A minibinder for a mixed polar and nonpolar surface

A surface that sets aliphatic and aromatic side chains beside carboxylates and amides poses a double problem: a partner must cover the nonpolar groups while compensating any polar ones it deprives of water. The target here, a gamma-glutamylcyclotransferase AIG2-like domain-containing protein from Bacillota, presented such a site, built largely from loops. All structures and changes in binding were predicted by computation, and none was confirmed by measurement.

Target sequence: MIKHVFVYGTLMSGLANHHVLKPYIKAIEPAKTAGRIYHLPYGYPAYCDDDGNGEVTGELVELKDIDQALVSLDQLEDYFGPGCANNLYDRIVRPVIAADGRIVDAYIYAWHDRESLAVLGELVPGGDWREYIRNVSAPPWRLG

Starting minibinder, 73 residues: MSEAERRAERARAIAKLARRLLDKMERELDQGRDFSDFQEQAARNLLAAIEGYEDLRERLARLEERNRRIRAQ

This is the structural model for those sequences.
């Protein structure tokens, strides 16, 4: 049973949507996974697994009340179920590497529409959203 | 593809994402919940990045008014 989620954007500690996740956190720690993240014009990042290429920095979260936690997260990410064409993000499972080297399977919300990503996305160098938003000279939602 | 065609493709993609975000905000309101300030700013940012689409701008204004009414309850 998967009981972890990996977060890489606005759900991370200290960021705008963390409050959605906070009631369900049993434990939270720095972690990384393979893939890339992109900045989108509306201000949220988008994860793509990119066939295992790249690296994304984020947080591995062990969940309590996991069924309710997933309802809240799915609602935030506009995930309606496996294979739904109208998903904004897809909830998928990927191996995540904790800071101590443990490998944990976790849920990740990946951008659904790869064609829109090719048109709208701007690669976040280094795969670190927290560092990216700290270092931009203009707000991320003004890019593009 | 020309620069003009690329700009048009991007504008259509931004408008599509904006419509989707407005749909999501509307679903929150239809269920008796407010949408967040972050969602509202995201919608404003998308519409600011394109020209035209007055129907979407009018829709956003109506959703913002509904949100204010829900928050006042």

The binder's first helix ran from target V119 and L120, past Y42, to the polar region around Q75, D78 and N86. Its second helix placed A42 and L46 against target Y42, and F38 against target T10, A16 and Y44. Each candidate was made from the running best, initially this starting design.

With R10W and L21Q, the complex was predicted to be less tight than that of the running best. Binder R10 had hydrogen-bonded to the target's V119 backbone and touched L120, whereas tryptophan only lay against V119. Binder position 21 grazed target Y42 either way. Binder K24 also lost its bonds to target Q75 and D78, and the pair was dropped.

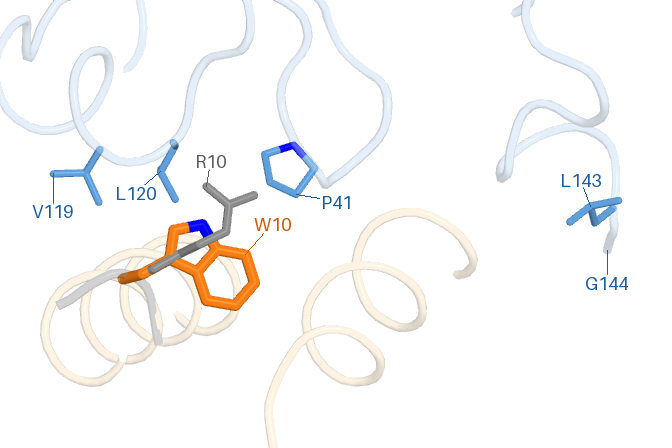
R10W near target V119 and L120, with the old side chain gray, the new one orange and target residues blue. Each close-up shows one of several predicted models, with close polar atoms joined by dashes; a bond that most other predictions lack is treated as absent in the text.

Calculations indicated that K24D with Q39L strongly disfavored complex formation, and no reliable binding arrangement emerged. Binder K24 had formed a salt bridge to target D78 and hydrogen bonds to the Q75 and L76 backbone, while binder Q39 had only skimmed target Y44. Repulsion between aspartates was a plausible cause, although K24D was never tested alone.

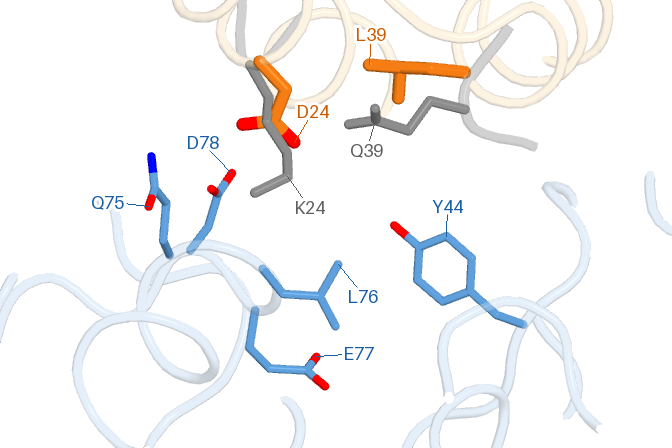
K24D and Q39L with target Y44, Q75, L76 and D78.

In the presence of I14F and L46I, predicted binding appeared greatly diminished. Binder I14 had rested against target P41 and L120, and binder L46 against P41 and Y42. The variant could not be placed with confidence, so a poor fit of the reshaped side chains around the proline remained a conjecture.

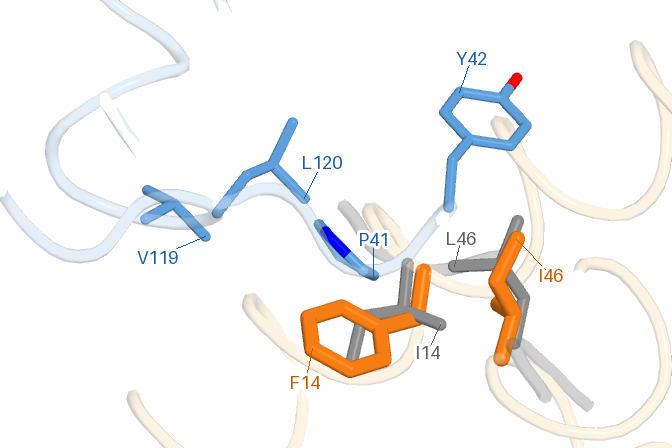
I14F and L46I with target P41, Y42 and L120.

In terms of computed binding, R20L with R33Q was neither a gain nor a loss. Leucine gave up the arginine's salt bridge to target D78 and hydrogen bond to the N86 backbone, and binder position 33 lost a marginal contact with target Q75. New packing of binder A13 against target V119, and binder R27 against target F80, may have compensated. The pair was not kept.

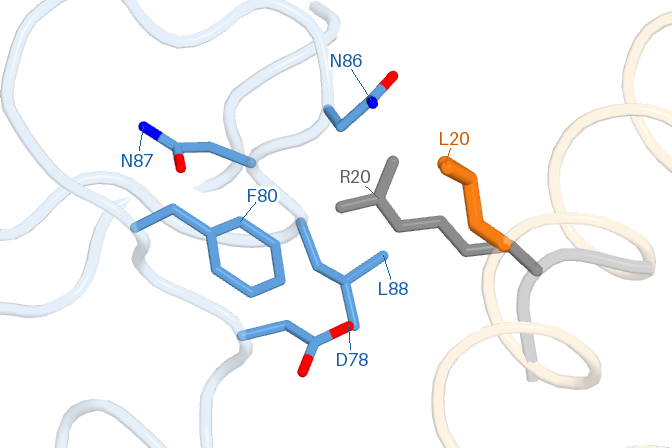
R20L with target D78, N86 and L88.

L17N, when placed in the running best, shifted predicted binding unfavorably. Asparagine stayed against target Y42 and added a hydrogen bond to it, as did binder N45 through that residue's backbone, but binder R27 lost its salt bridge to target D78. The new bonds probably failed to repay the cost of burying an amide in place of a hydrocarbon.

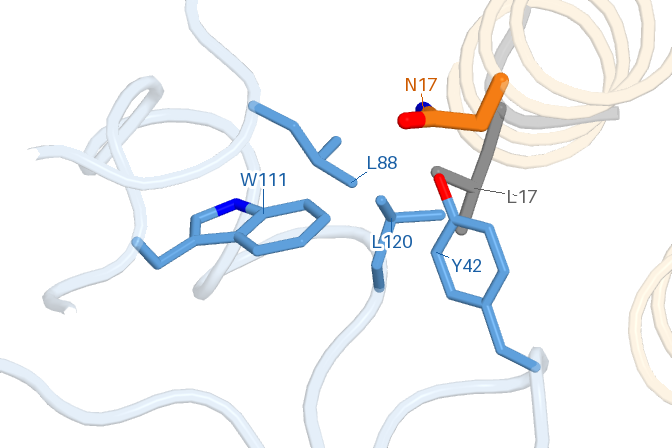
L17N with target Y42, L88, W111 and L120.

The variant carrying L17W and R20L was predicted to bind far less tightly than the running best. No dependable structure showed what replaced the contacts of binder L17 with target Y42 and binder R20 with target D78. Since R20L had been tolerated alongside R33Q, suspicion fell on the bulky indole.

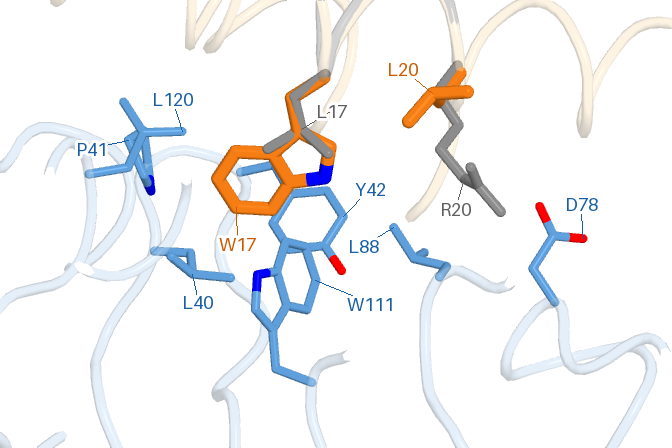
L17W and R20L, laid onto the earlier design's pose, with target Y42, D78, L88 and W111.

By calculation, R10M with L46M disfavored complex formation. Binder M10 touched target V119 but could not donate the arginine's hydrogen bond to its backbone. Binder M46 kept target Y42 but left P41, and binder A42 also parted from Y42. Either substitution could have been responsible.

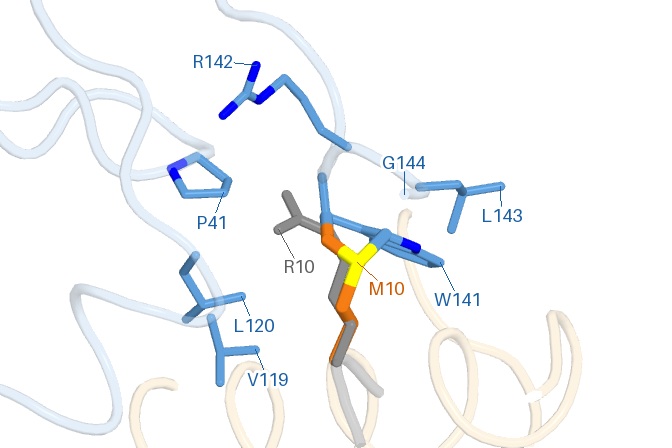
R10M with target P41, V119 and L120.

With L17I alone, modelled binding appeared sharply reduced. Isoleucine retained target Y42 and reached W111, while binder R10 gained packing against target V119 and L143, so the contacts did not explain the loss. Branching at the beta carbon, which suits helices less well, may have contributed.

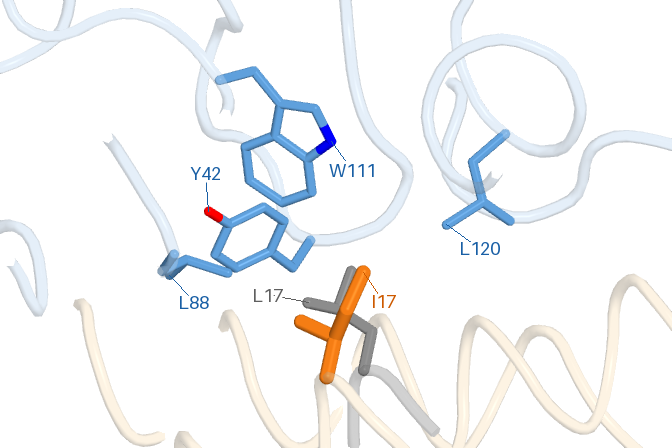
L17I with target Y42, L88 and W111.

E9Q with E28K was a predicted improvement over the running best, and both were carried forward. Binder position 9 stayed against target V119, while position 28 lost its hydrogen bond to target Q75. Binder L17, L21 and F38 gained contact with target L120, Y42 and N17, respectively, although binder R27 lost its salt bridge. Removing two carboxylates may have suited a site containing D78 and D113, but neither substitution was isolated.

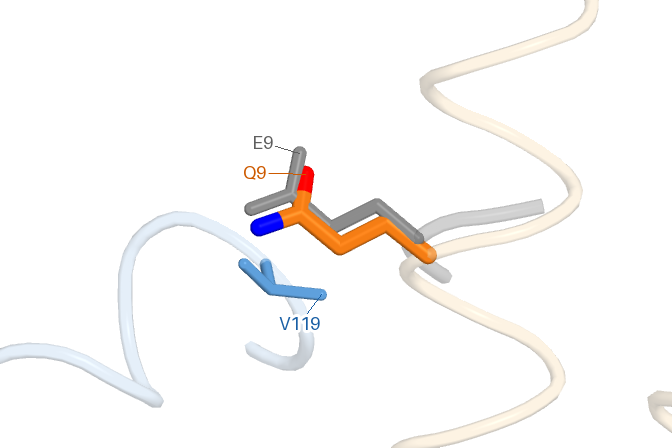
E9Q with target V119.

Introducing Q9Y and L46V moved computed binding steeply downward. Tyrosine lay against target V119 as glutamine had, but valine reached only target Y42, where leucine had also met P41. The shorter side chain may have left a gap, though a cost from the tyrosine could not be excluded.

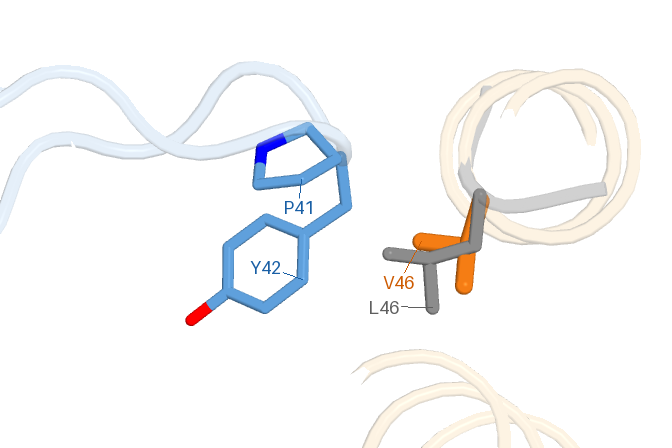
L46V with target P41 and Y42.

The L17Y variant was predicted to bind more tightly and became the running best. Leucine had by then been touching target Y42, W111 and L120, and tyrosine kept these while adding L88. Its flat ring apparently filled this nonpolar recess more completely.

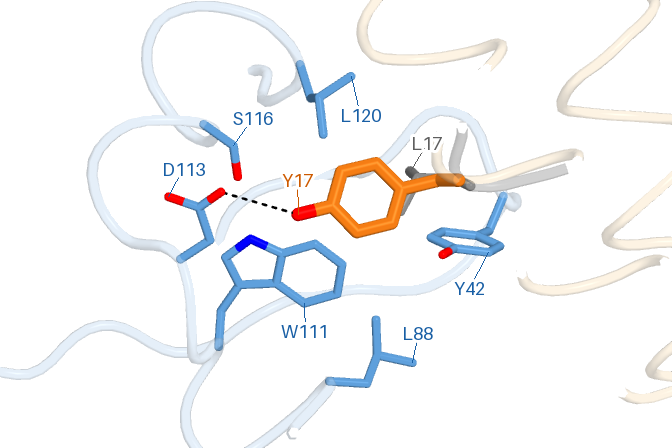
L17Y with target Y42, L88, W111 and L120.

Calculations indicated that Y17F with R20N worked heavily against complex formation, leaving the binder's placement uncertain. The pair removed the hydroxyl from the ring beside target Y42, along with the guanidinium that had bonded to target D78 and to both backbone and side chain of N86. Their costs could not be separated.

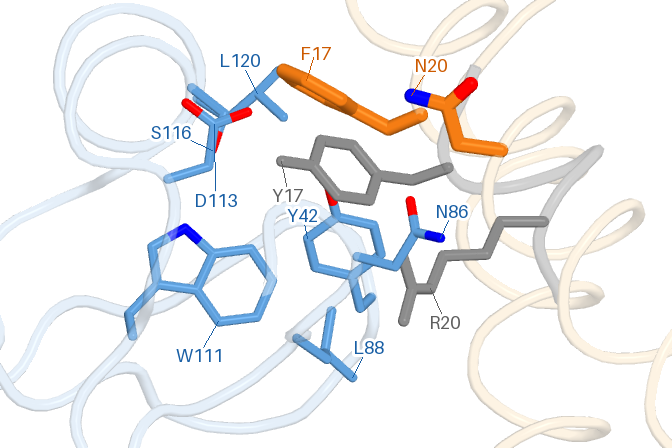
Y17F and R20N with target Y42, N86, L88 and W111.

With Y17W and N45M present, predicted binding appeared much weaker, and no trustworthy complex was obtained. Binder N45 had hydrogen-bonded to the target's Y42 backbone, a role methionine could not fill. Tryptophan may also have been too large for the space tyrosine occupied, although both candidates containing it at position 17 carried a second substitution.

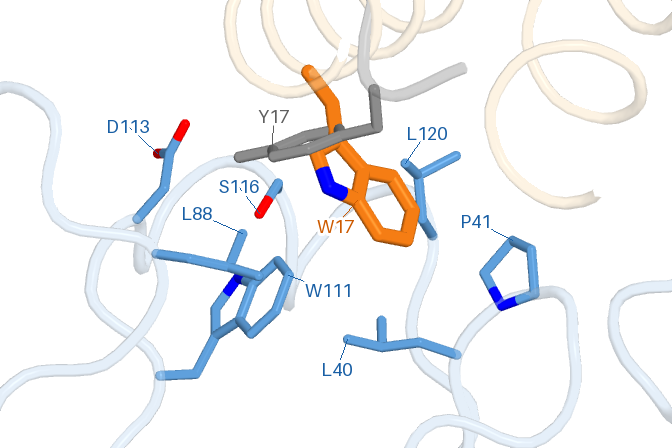
Y17W with target L88, W111 and L120.

For computed binding, A13L with D34P was a step forward, and both were retained. Alanine had touched target L120, whereas leucine spanned V119 and L120. Binder R10 gained a hydrogen bond to the L120 backbone, while binder I14 lost contact with that residue. Binder position 34 made no lasting target contact before or after. Fuller nonpolar coverage, a loop stiffened by proline, or both could explain the gain.

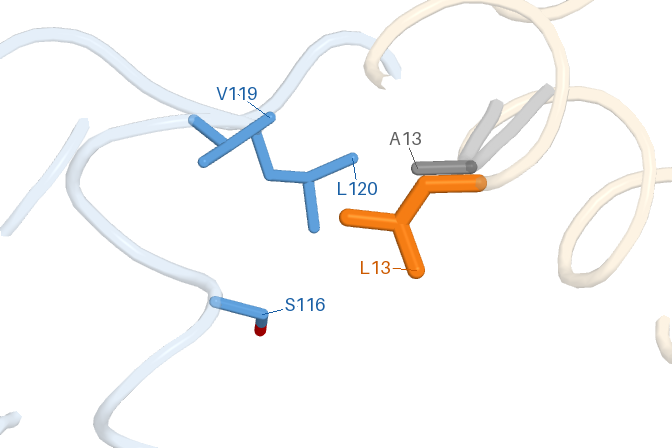
A13L with target S116, V119 and L120.

R10K and R20F, placed in the running best, caused a large unfavorable shift in predicted binding. Lysine lost the hydrogen bonds to the target's V119 and L120 backbone, and phenylalanine kept only target L88. The binder moved, its K16 and Y17 bonding to target D113 as its I14 and Y17 left target P41 and Y42, respectively. The new polar contacts evidently did not compensate.

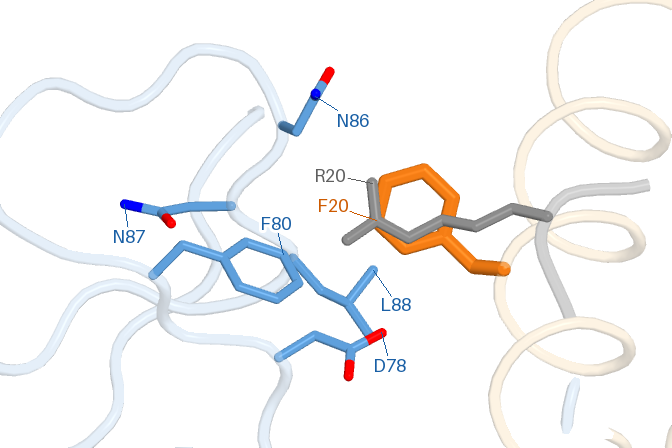
R20F with target D78, N86 and L88.

The variant with R20F alone was computed to bind far less tightly than the running best. The ring touched target L88 but surrendered the salt bridge to D78 and the hydrogen bonds to N86. Leucine had shed similar bonds without net penalty in an earlier design, so either the ring fitted poorly or the arginine had since become more important.

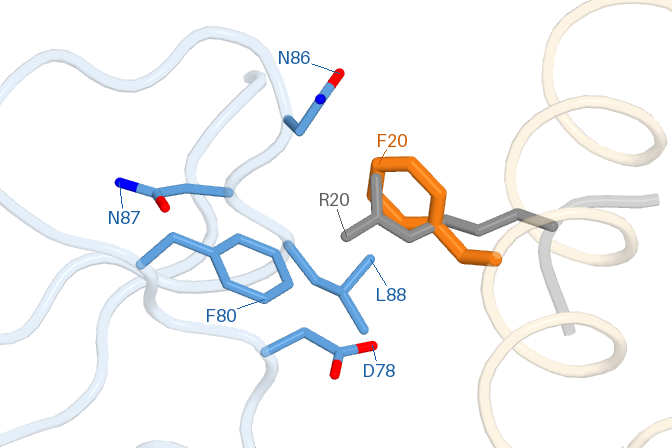
R20F with target D78, F80, N86 and L88.

K24R was calculated to be neutral toward complex formation and was not adopted. Arginine reproduced the lysine's salt bridge to target D78 and hydrogen bond to the Q75 backbone, suggesting that either long, cationic side chain could serve.

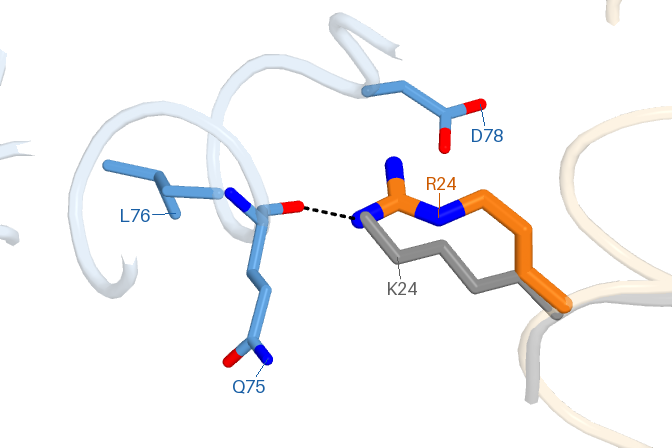
K24R with target Q75, L76 and D78.

In the presence of Q9Y and L46F, modelled binding appeared markedly diminished. Tyrosine made fuller contact with target V119 than glutamine had, and phenylalanine retained target P41 and Y42. Binder Y17 and L21, however, both lost Y42. The larger residue at position 46 may have crowded them away, though Q9Y could also have been costly.

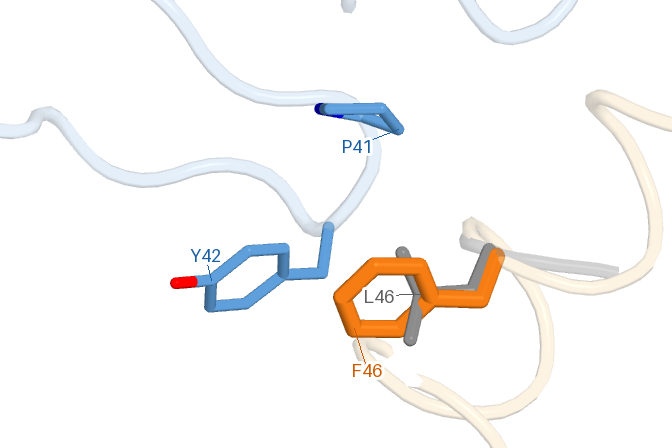
L46F with target P41 and Y42.

R10N with R20L was a long step backward in predicted binding, with no reliable geometry for the complex. Asparagine was probably too short to reach the target's V119 and L120 backbone, and leucine could not bond to target D78 or N86. Removing both arginines may have left the helix poorly anchored.

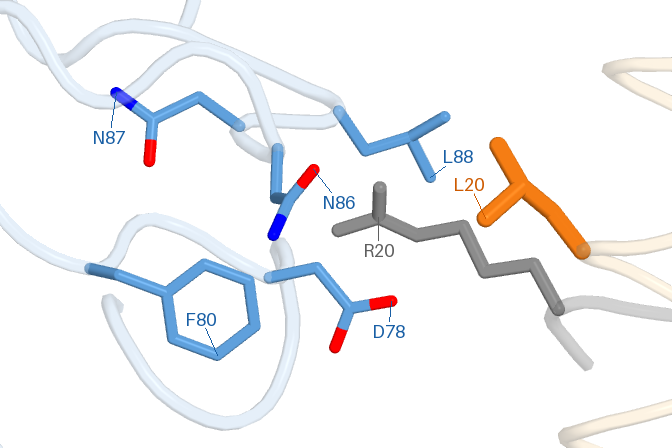
R20L with target D78, N86 and L88.

The best design overall carried E9Q, A13L, L17Y, E28K and D34P. It had a confidently modelled interface and was predicted to bind far better than the start.

Final sequence: MSEAERRAQRARLIAKYARRLLDKMERKLDQGRPFSDFQEQAARNLLAAIEGYEDLRERLARLEERNRRIRAQ

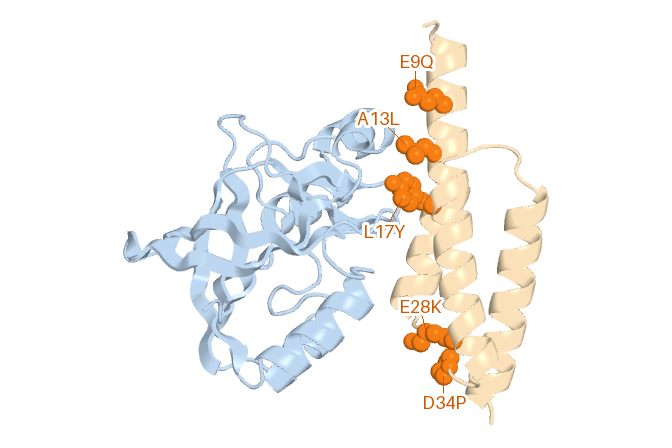
The final complex, with the target pale blue, the binder pale orange and side chains that differ from the start as orange spheres.

The predictions favored a nonpolar center flanked by cationic hydrogen-bond donors. At the center, binder Y17 sat among target Y42, L88, W111 and L120, and was the only gain traced to a single substitution. Binder L13 covered target V119 and L120, while binder I14, L21, A42, N45 and L46 enclosed target P41 and Y42. Binder F38, never varied, met target T10, A16, N17 and Y44. On the flanks, the preferred binder residues were arginine at 10 for the target's V119 and L120 backbone, arginine at 20 for D78 and N86, and lysine or arginine at 24 for Q75 and D78.

The predictions argued directly against asparagine or isoleucine at binder position 17 and phenylalanine at 20. Less certainly, because the evidence came from pairs, they argued against replacing binder R10 or L46, and against tyrosine at 9, phenylalanine at 14, tryptophan at 17 and aspartate at 24. Added contacts often accompanied weaker predicted binding, so this target appeared to favor closely matched shape over extra bulk or an extra hydrogen bond.